Client: The target is an Hpt domain-containing protein from Dyella.

Target sequence: MVTSQHPSIASDSYAATGKPAMTIRLSGKDRHILVESISRDLESIDGALRRHDQSGLLECIHSLKGALFIVGEHSAANDCGMAEQGVQTGGLDKCERDIEYLKSSLRRLLQRYTENS

Starting antibody Fv, with heavy (HC) and light (LC) chains each numbered sequentially: VH: EVQLQESGPSLVKPSQTLSLTCSVTGDSRSIYPLSWIRKFPGNKLEYMGYIFRSGGTYYHPSLKSRISITRDTSKNQYYLQLNSVTTEDTATYYCASTPFPVWGAGTTVTVSS VL: DIVLTQSPATLSVTPGDSVSLSCRASQSIGVSLHWYQQKSHESPRLLIKYAFLRMSGIPSRFSGSGSGTDFTLSINSVETEDFGMYFCQQDFELPYTFGGGTKLEIK

Here is the predicted structure of the unmutated complex.
Amino acid sequence: MVTSQHPSIASDSYAATGKPAMTIRLSGKDRHILVESISRDLESIDGALRRHDQSGLLECIHSLKGALFIVGEHSAANDCGMAEQGVQTGGLDKCERDIEYLKSSLRRLLQRYTENS
Amino acid sequence: EVQLQESGPSLVKPSQTLSLTCSVTGDSRSIYPLSWIRKFPGNKLEYMGYIFRSGGTYYHPSLKSRISITRDTSKNQYYLQLNSVTTEDTATYYCASTPFPVWGAGTTVTVSS
Amino acid sequence: DIVLTQSPATLSVTPGDSVSLSCRASQSIGVSLHWYQQKSHESPRLLIKYAFLRMSGIPSRFSGSGSGTDFTLSINSVETEDFGMYFCQQDFELPYTFGGGTKLEIK
């Protein structure tokens, strides 16, 4: 069976999409708050998947999209939009690639936010 | 809630194929990706690969030529095959659910002549 | 591959002691570092996710800190049930990897 390829998706989905537009401009206090918030959002995504809770997952991704947009992380916000669309059209059965791509983008964003602290 | 249980032979001869089964009971909707992880003597853990809800797989590059992860969703069973085993494949094998790991109890496999 | 180096390999303590376990990554991984406990004859149990997020049901004496390459699991006032193996694990990039472990044992 030929499936959506998820092997090495983390490395492939780490496309060099956008710079951390707001990391240098954010205060250390604001950056710490964002690191904690995004980390909790990653766990909330994991929790919604564990509970097989599609509406909870969509709420979490939508809220994260708005927060990322406000702080100028437009590439990550776009990845949220793509994941949101993937869940809406394919449900939890077919969203895995979009979710793993989003999570990889968030992990790299967190890496950038923590490198200059 | 979901429970995972590994089963298969405890002794396999070198050059043979190791075949293990992960049986899932409870709410199987929450197990994906389902991963295979092994613990070597000396306590080193290795993430071998996983299978997605879509049926797509990921394999650790060092195992890619010899590993296969498959499933039978009608039985809620997930399978690990590891071809051409050597004594270096002696380990305790676990299946685990992600993104929030629930681990099986593990099954110890010895590769010995 | 991202190598996770745990130290010390063995930590011998008396119940009531407070301890710190170290995990060092071969490259920056942000906060994508997770801590597991494995007691004898048990499967691993996730304690801390994303360097500092304690999982539900994990006692408050466990805490995690660090980011980038240097991470610490702290146990305040070790209890007898805490003895066993502790592993760090990264999911920053594939292949995901584990540290070599720290054995926490009774002195």

Consultant: All structures and binding effects here are computed by a model, not measured.

Client: What does HC R53Q/LC D91N do?

Consultant: Predicted affinity decreases sharply. In the parent, HC Arg53 in CDR-H2 forms a salt bridge with target Asp93, and LC Asp91 in CDR-L3 forms one with target Arg107. The neutral amides still hydrogen-bond to these partners but cannot pair charges. That probably explains the loss, though neither mutation is tested alone.

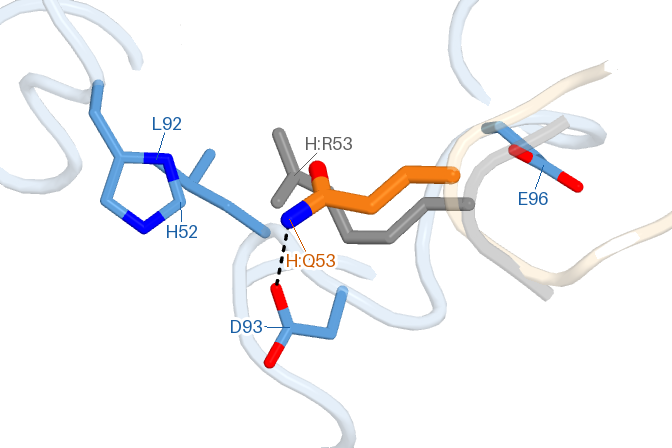
HC R53Q near target Asp93 and Glu96, with the old side chain gray, the new one orange and target residues blue. Dashes in these pictures mark polar contacts in a single prediction; the text counts only contacts that most of the models share.

Client: And HC S30D/LC K49V?

Consultant: This design underperforms in silico by a wide margin. HC Asp30 in CDR-H1 keeps serine's contact with target Arg50 and adds Leu49 and His52. In the framework, LC Lys49 had salt bridges to target Glu43 and Asp46, whereas valine only grazes Glu43. Leaving that acidic patch without its positive partner is a plausible cost.

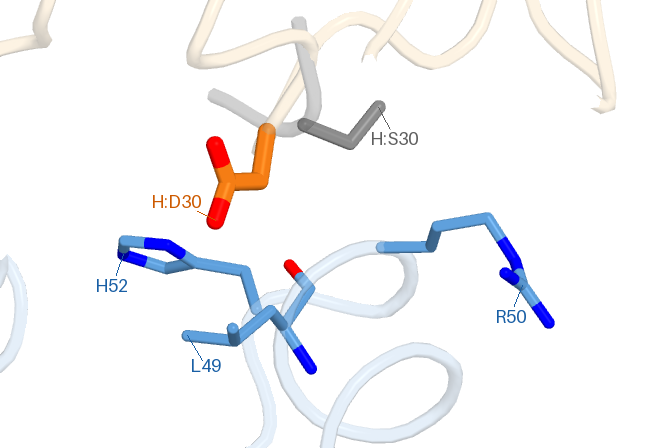
HC S30D beside target Leu49, Arg50 and His52.

Client: What about LC Y50H/F52N, both in CDR-L2?

Consultant: Predicted binding is greatly reduced. LC Tyr50 lies against target Leu42 and Glu43 and hydrogen-bonds to Asp46; histidine contacts Ser39 and Leu42 without that bond. LC Phe52 covers target Glu36 and Ser39, while asparagine hardly reaches Glu36. The smaller, more polar pair seems to cover this helix less well.

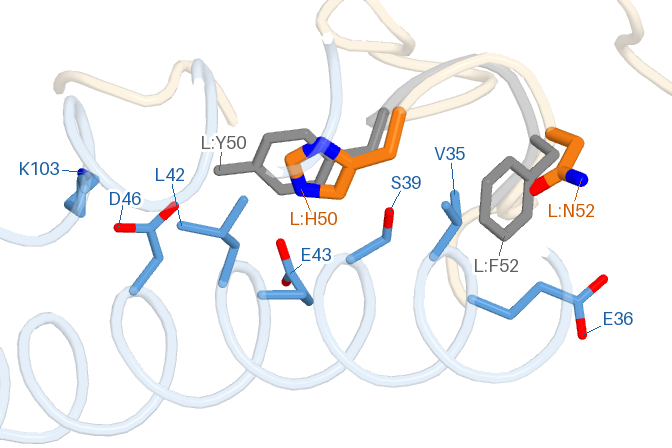
LC Y50H/F52N with target Glu36, Ser39, Leu42, Glu43 and Asp46.

Client: How does LC V31I/M55E fare?

Consultant: It is far less likely to bind, by the model. In the parent, LC Val31 in CDR-L1 rests on target Leu110, and LC Met55 brushes target Glu43. The variant cannot be placed reliably, so crowding by isoleucine or repulsion between glutamates is only conjecture.

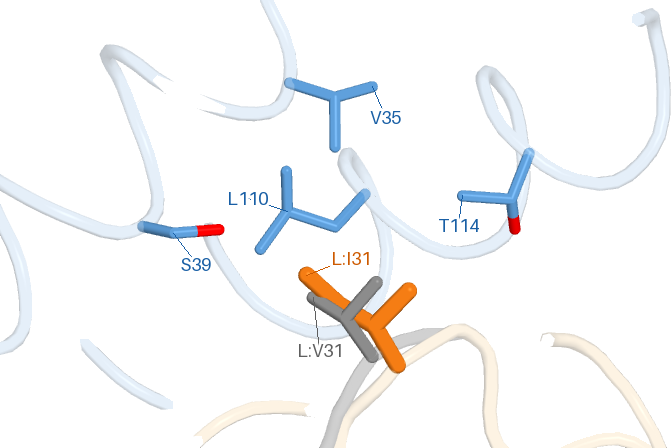
LC V31I with target Val35, Ser39, Leu110 and Thr114.

Client: What happens with HC F52V/LC F52Y?

Consultant: Predicted affinity decreases. HC Phe52 spans target Glu96 and Glu100, but valine reaches only Glu96. LC Tyr52 keeps the old ring's contacts and adds a hydrogen bond to the backbone of target Glu36. Elsewhere, LC Asp91 loses its packing against target Arg107. The lost contact surface may outweigh the new bond.

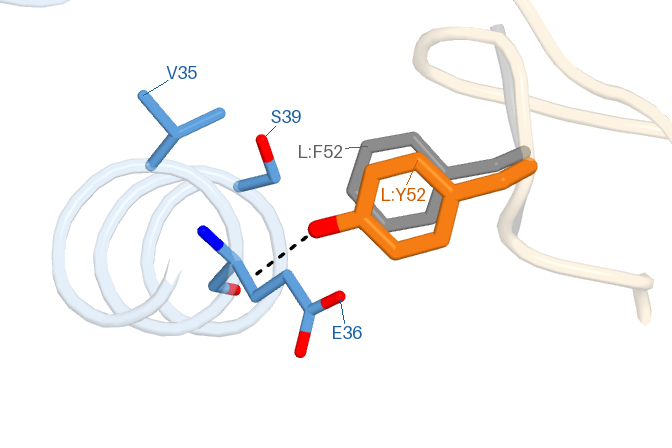
LC F52Y beside target Val35, Glu36 and Ser39.

Client: And LC V31H/K49R?

Consultant: The pair is expected to hurt considerably. LC His31 trades valine's hydrophobic contact with target Leu110 for contact with Val35 and a hydrogen bond to Thr114. LC Arg49 keeps the salt bridges to target Glu43 and Asp46, but both it and LC Tyr50 lose their snug fit against Glu43. Preserving charge is not enough here, and shape may matter at either site.

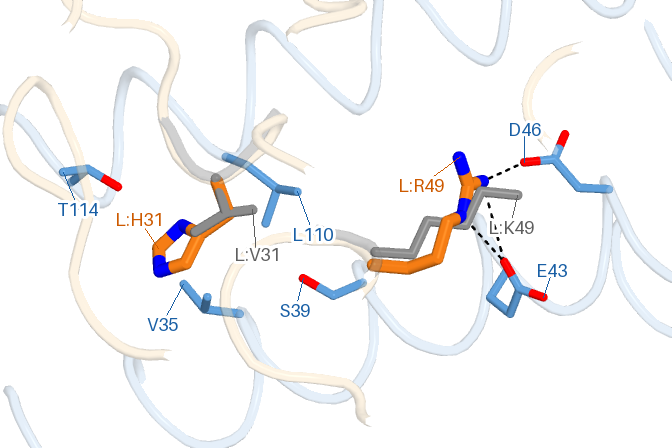
LC V31H/K49R among target Val35, Glu43, Asp46, Leu110 and Thr114.

Client: What does LC F92W/L94I do in CDR-L3?

Consultant: Predicted binding is much reduced. LC Phe92 sits against target Arg107, Arg108 and Gln111, while LC Leu94 has no lasting contact. Tryptophan might be too bulky there, but the model finds no dependable arrangement for the variant, so contacts cannot settle the cause.

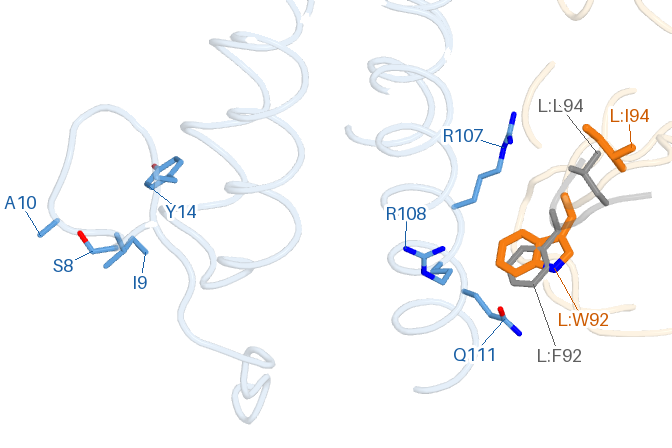
LC F92W/L94I with target residues including Arg107, Arg108 and Gln111.

Client: How about HC S54Y/F100V?

Consultant: Predicted binding is essentially unchanged, and the parent stays. HC Tyr54 loses serine's side-chain hydrogen bond to target Glu96, keeps the backbone one and meets target Arg97. HC Val100 touches target Arg50, where phenylalanine had no steady partner. HC Ser30 gains bonds to the target backbone, but HC Phe52 leaves target Glu100 and LC Leu53 leaves target Ser39. Gains and losses appear to cancel.

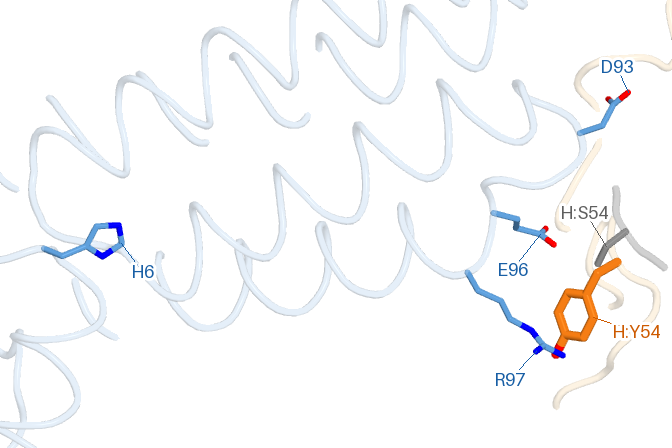
HC S54Y near target Asp93, Glu96 and Arg97.

Client: And HC F52L/LC K49L?

Consultant: It underperforms the parent in silico. HC Leu52 only skims target Glu96, where the ring covered Glu96 and Glu100. LC Leu49 still touches target Glu43 but cannot form lysine's salt bridges, and LC Tyr50 loses contact with Glu43. A new salt bridge from HC Arg53 to target Glu96 apparently does not compensate.

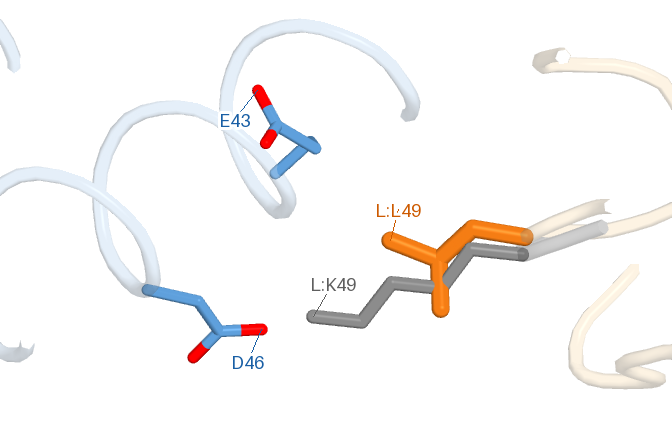
LC K49L facing target Glu43 and Asp46.

Client: What comes of HC S30T/LC F52V?

Consultant: Predicted affinity decreases steeply. The parent has HC Ser30 against target Arg50 and LC Phe52 against target Glu36 and Ser39, but the variant has no trustworthy placement to compare. Losing the ring is a suspect, consistent with the design containing LC F52N, though neither design isolates it.

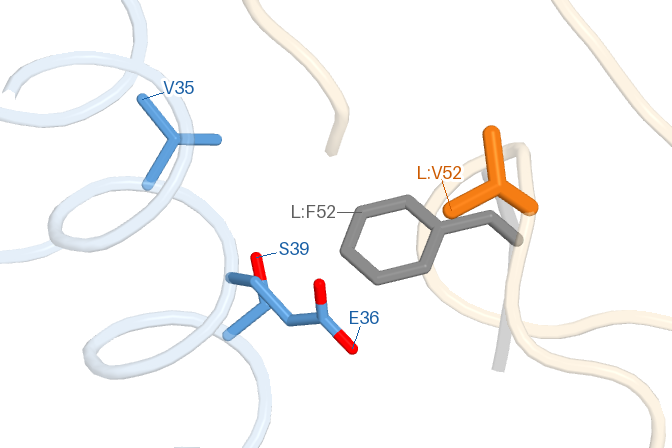
LC F52V with target Val35, Glu36 and Ser39.

Client: What about HC S30P/P99N?

Consultant: Predicted binding is improved, and this design becomes the parent. In CDR-H3, HC Asn99 keeps proline's contact with target Asp46, hydrogen-bonds to target Lys103 and bonds through its backbone to target Arg50. HC Pro30 gives up serine's contact with Arg50 and just brushes target His52. Nearby, HC Pro101 now meets Arg50, HC Arg29 bonds to the backbone of target Arg51, and HC Arg53 reaches target Leu92, although LC Asp91 loses packing against target Arg107. A polar, less constrained residue at HC 99 may suit this charged surface, but either mutation could be reshaping the loops.

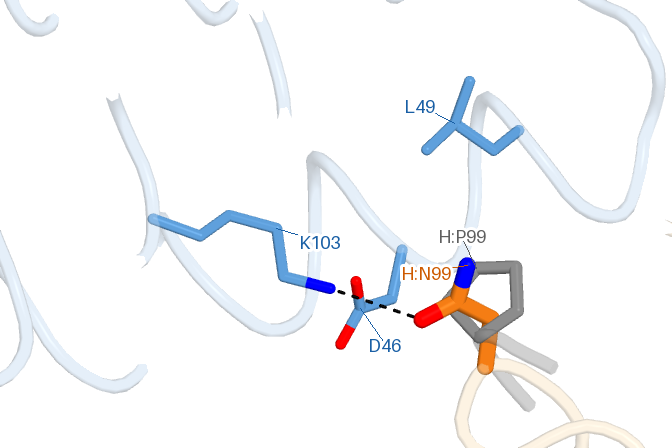
HC P99N near target Asp46, Leu49 and Lys103.

Client: On that parent, what does LC Y50R/Y96S do?

Consultant: By the model, it is much less likely to bind. The parent's LC Tyr50 lies across target Ser39, Leu42 and Glu43 and bonds to Asp46, while LC Tyr96 lightly touches target Arg107. Although the nearby acids might seem to invite arginine, no reliable complex emerges, and the cause stays unresolved.

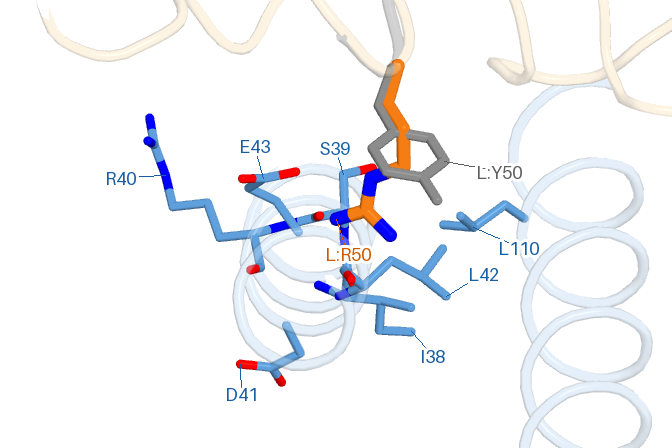
LC Y50R, overlaid on the parent's pose, near target Ser39, Leu42 and Glu43.

Client: And LC M55R/D91W?

Consultant: These mutations are expected to hurt. LC Arg55 finds no steady partner, whereas methionine grazed target Glu43. LC Trp91 replaces aspartate's salt bridge to target Arg107 with a backbone hydrogen bond. LC Tyr96 also gains a bond to Arg107, while HC Arg53 lets go of target Leu92. As with LC D91N, hydrogen bonding seems a poor substitute for the charge pair.

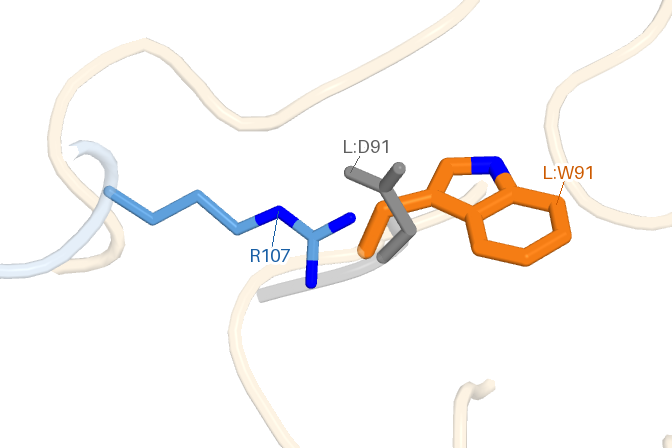
LC D91W beside target Arg107.

Client: How does HC P33R/P101D fare?

Consultant: It outperforms the parent in silico, and both mutations are carried forward. HC Pro33 had no steady contact; arginine forms a salt bridge with target Glu100, despite lying near the positive target Lys103. HC Asp101 keeps proline's contact with target Arg50 and adds a salt bridge. HC Tyr32 now settles against target Leu49 and Glu96 and bonds to Glu100, while HC Arg29 and Arg53 lose hydrogen bonds involving backbone atoms. Matching charges probably helps, though the mutations' shares cannot be separated.

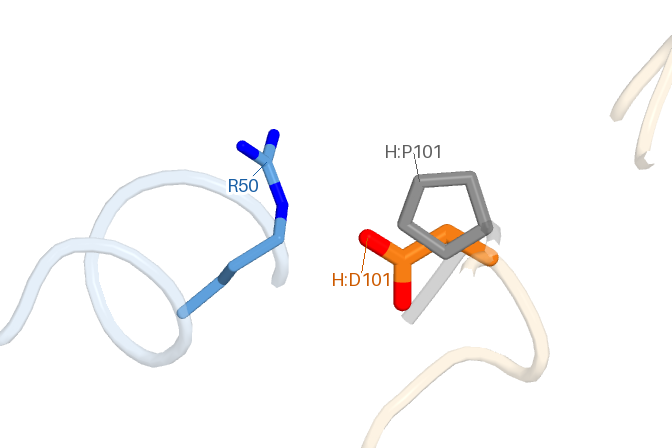
HC P101D beside target Arg50.

Client: What about HC P30Q/LC Y50M?

Consultant: Predicted affinity stays about level, so the parent is retained. HC Gln30 contacts target Arg50, where proline only skimmed target His52. LC Met50 keeps tyrosine's contacts with target Ser39 and Leu42 but not Glu43. HC Arg29 gains a bond to target His52, while HC Arg53 loses its own, along with packing against target Leu92 and Asp93. In this parent LC Tyr50 already lacks its bond to target Asp46, which may make a hydrophobic substitute tolerable.

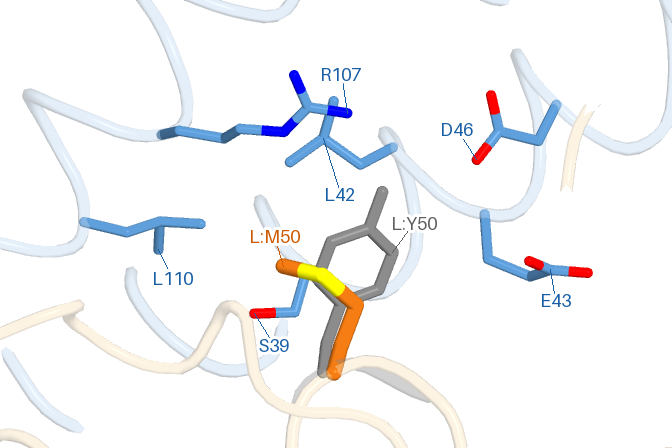
LC Y50M near target Ser39, Leu42, Glu43 and Asp46.

Client: Which design is best overall?

Consultant: The one carrying HC S30P/P33R/P99N/P101D, with the LC unchanged. Its predicted binding is greatly improved over the start, and its interface is modelled with confidence.

Its sequence: VH: EVQLQESGPSLVKPSQTLSLTCSVTGDSRPIYRLSWIRKFPGNKLEYMGYIFRSGGTYYHPSLKSRISITRDTSKNQYYLQLNSVTTEDTATYYCASTNFDVWGAGTTVTVSS VL: DIVLTQSPATLSVTPGDSVSLSCRASQSIGVSLHWYQQKSHESPRLLIKYAFLRMSGIPSRFSGSGSGTDFTLSINSVETEDFGMYFCQQDFELPYTFGGGTKLEIK

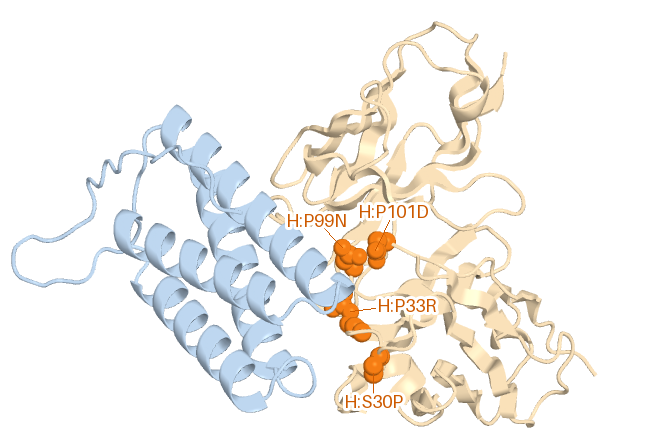
The whole final complex, with the target pale blue, the binder pale orange and the HC S30P/P33R/P99N/P101D side chains as orange spheres.

Client: So what does this target want from a binder?

Consultant: The predictions favor complementary charges across a largely helical surface: LC Lys49 for target Glu43 and Asp46, LC Asp91 for target Arg107, HC Arg53 for target Asp93, HC Arg33 for target Glu100, and HC Asp101 for target Arg50.

Around these, they favor aromatic rings at HC 32, HC 52, LC 52 and LC 92, a compact valine at LC 31 against target Leu110, and asparagine at HC 99 beside target Asp46. LC 50 appears to accept tyrosine or methionine over target Leu42, and HC 30, 54 and 100 show some latitude.

They disfavor neutralizing the salt bridges, shrinking either chain's Phe52, enlarging LC 31 or LC 92, and placing histidine or arginine at LC 50. Because every design changes a pair of residues, each single-position preference remains an inference.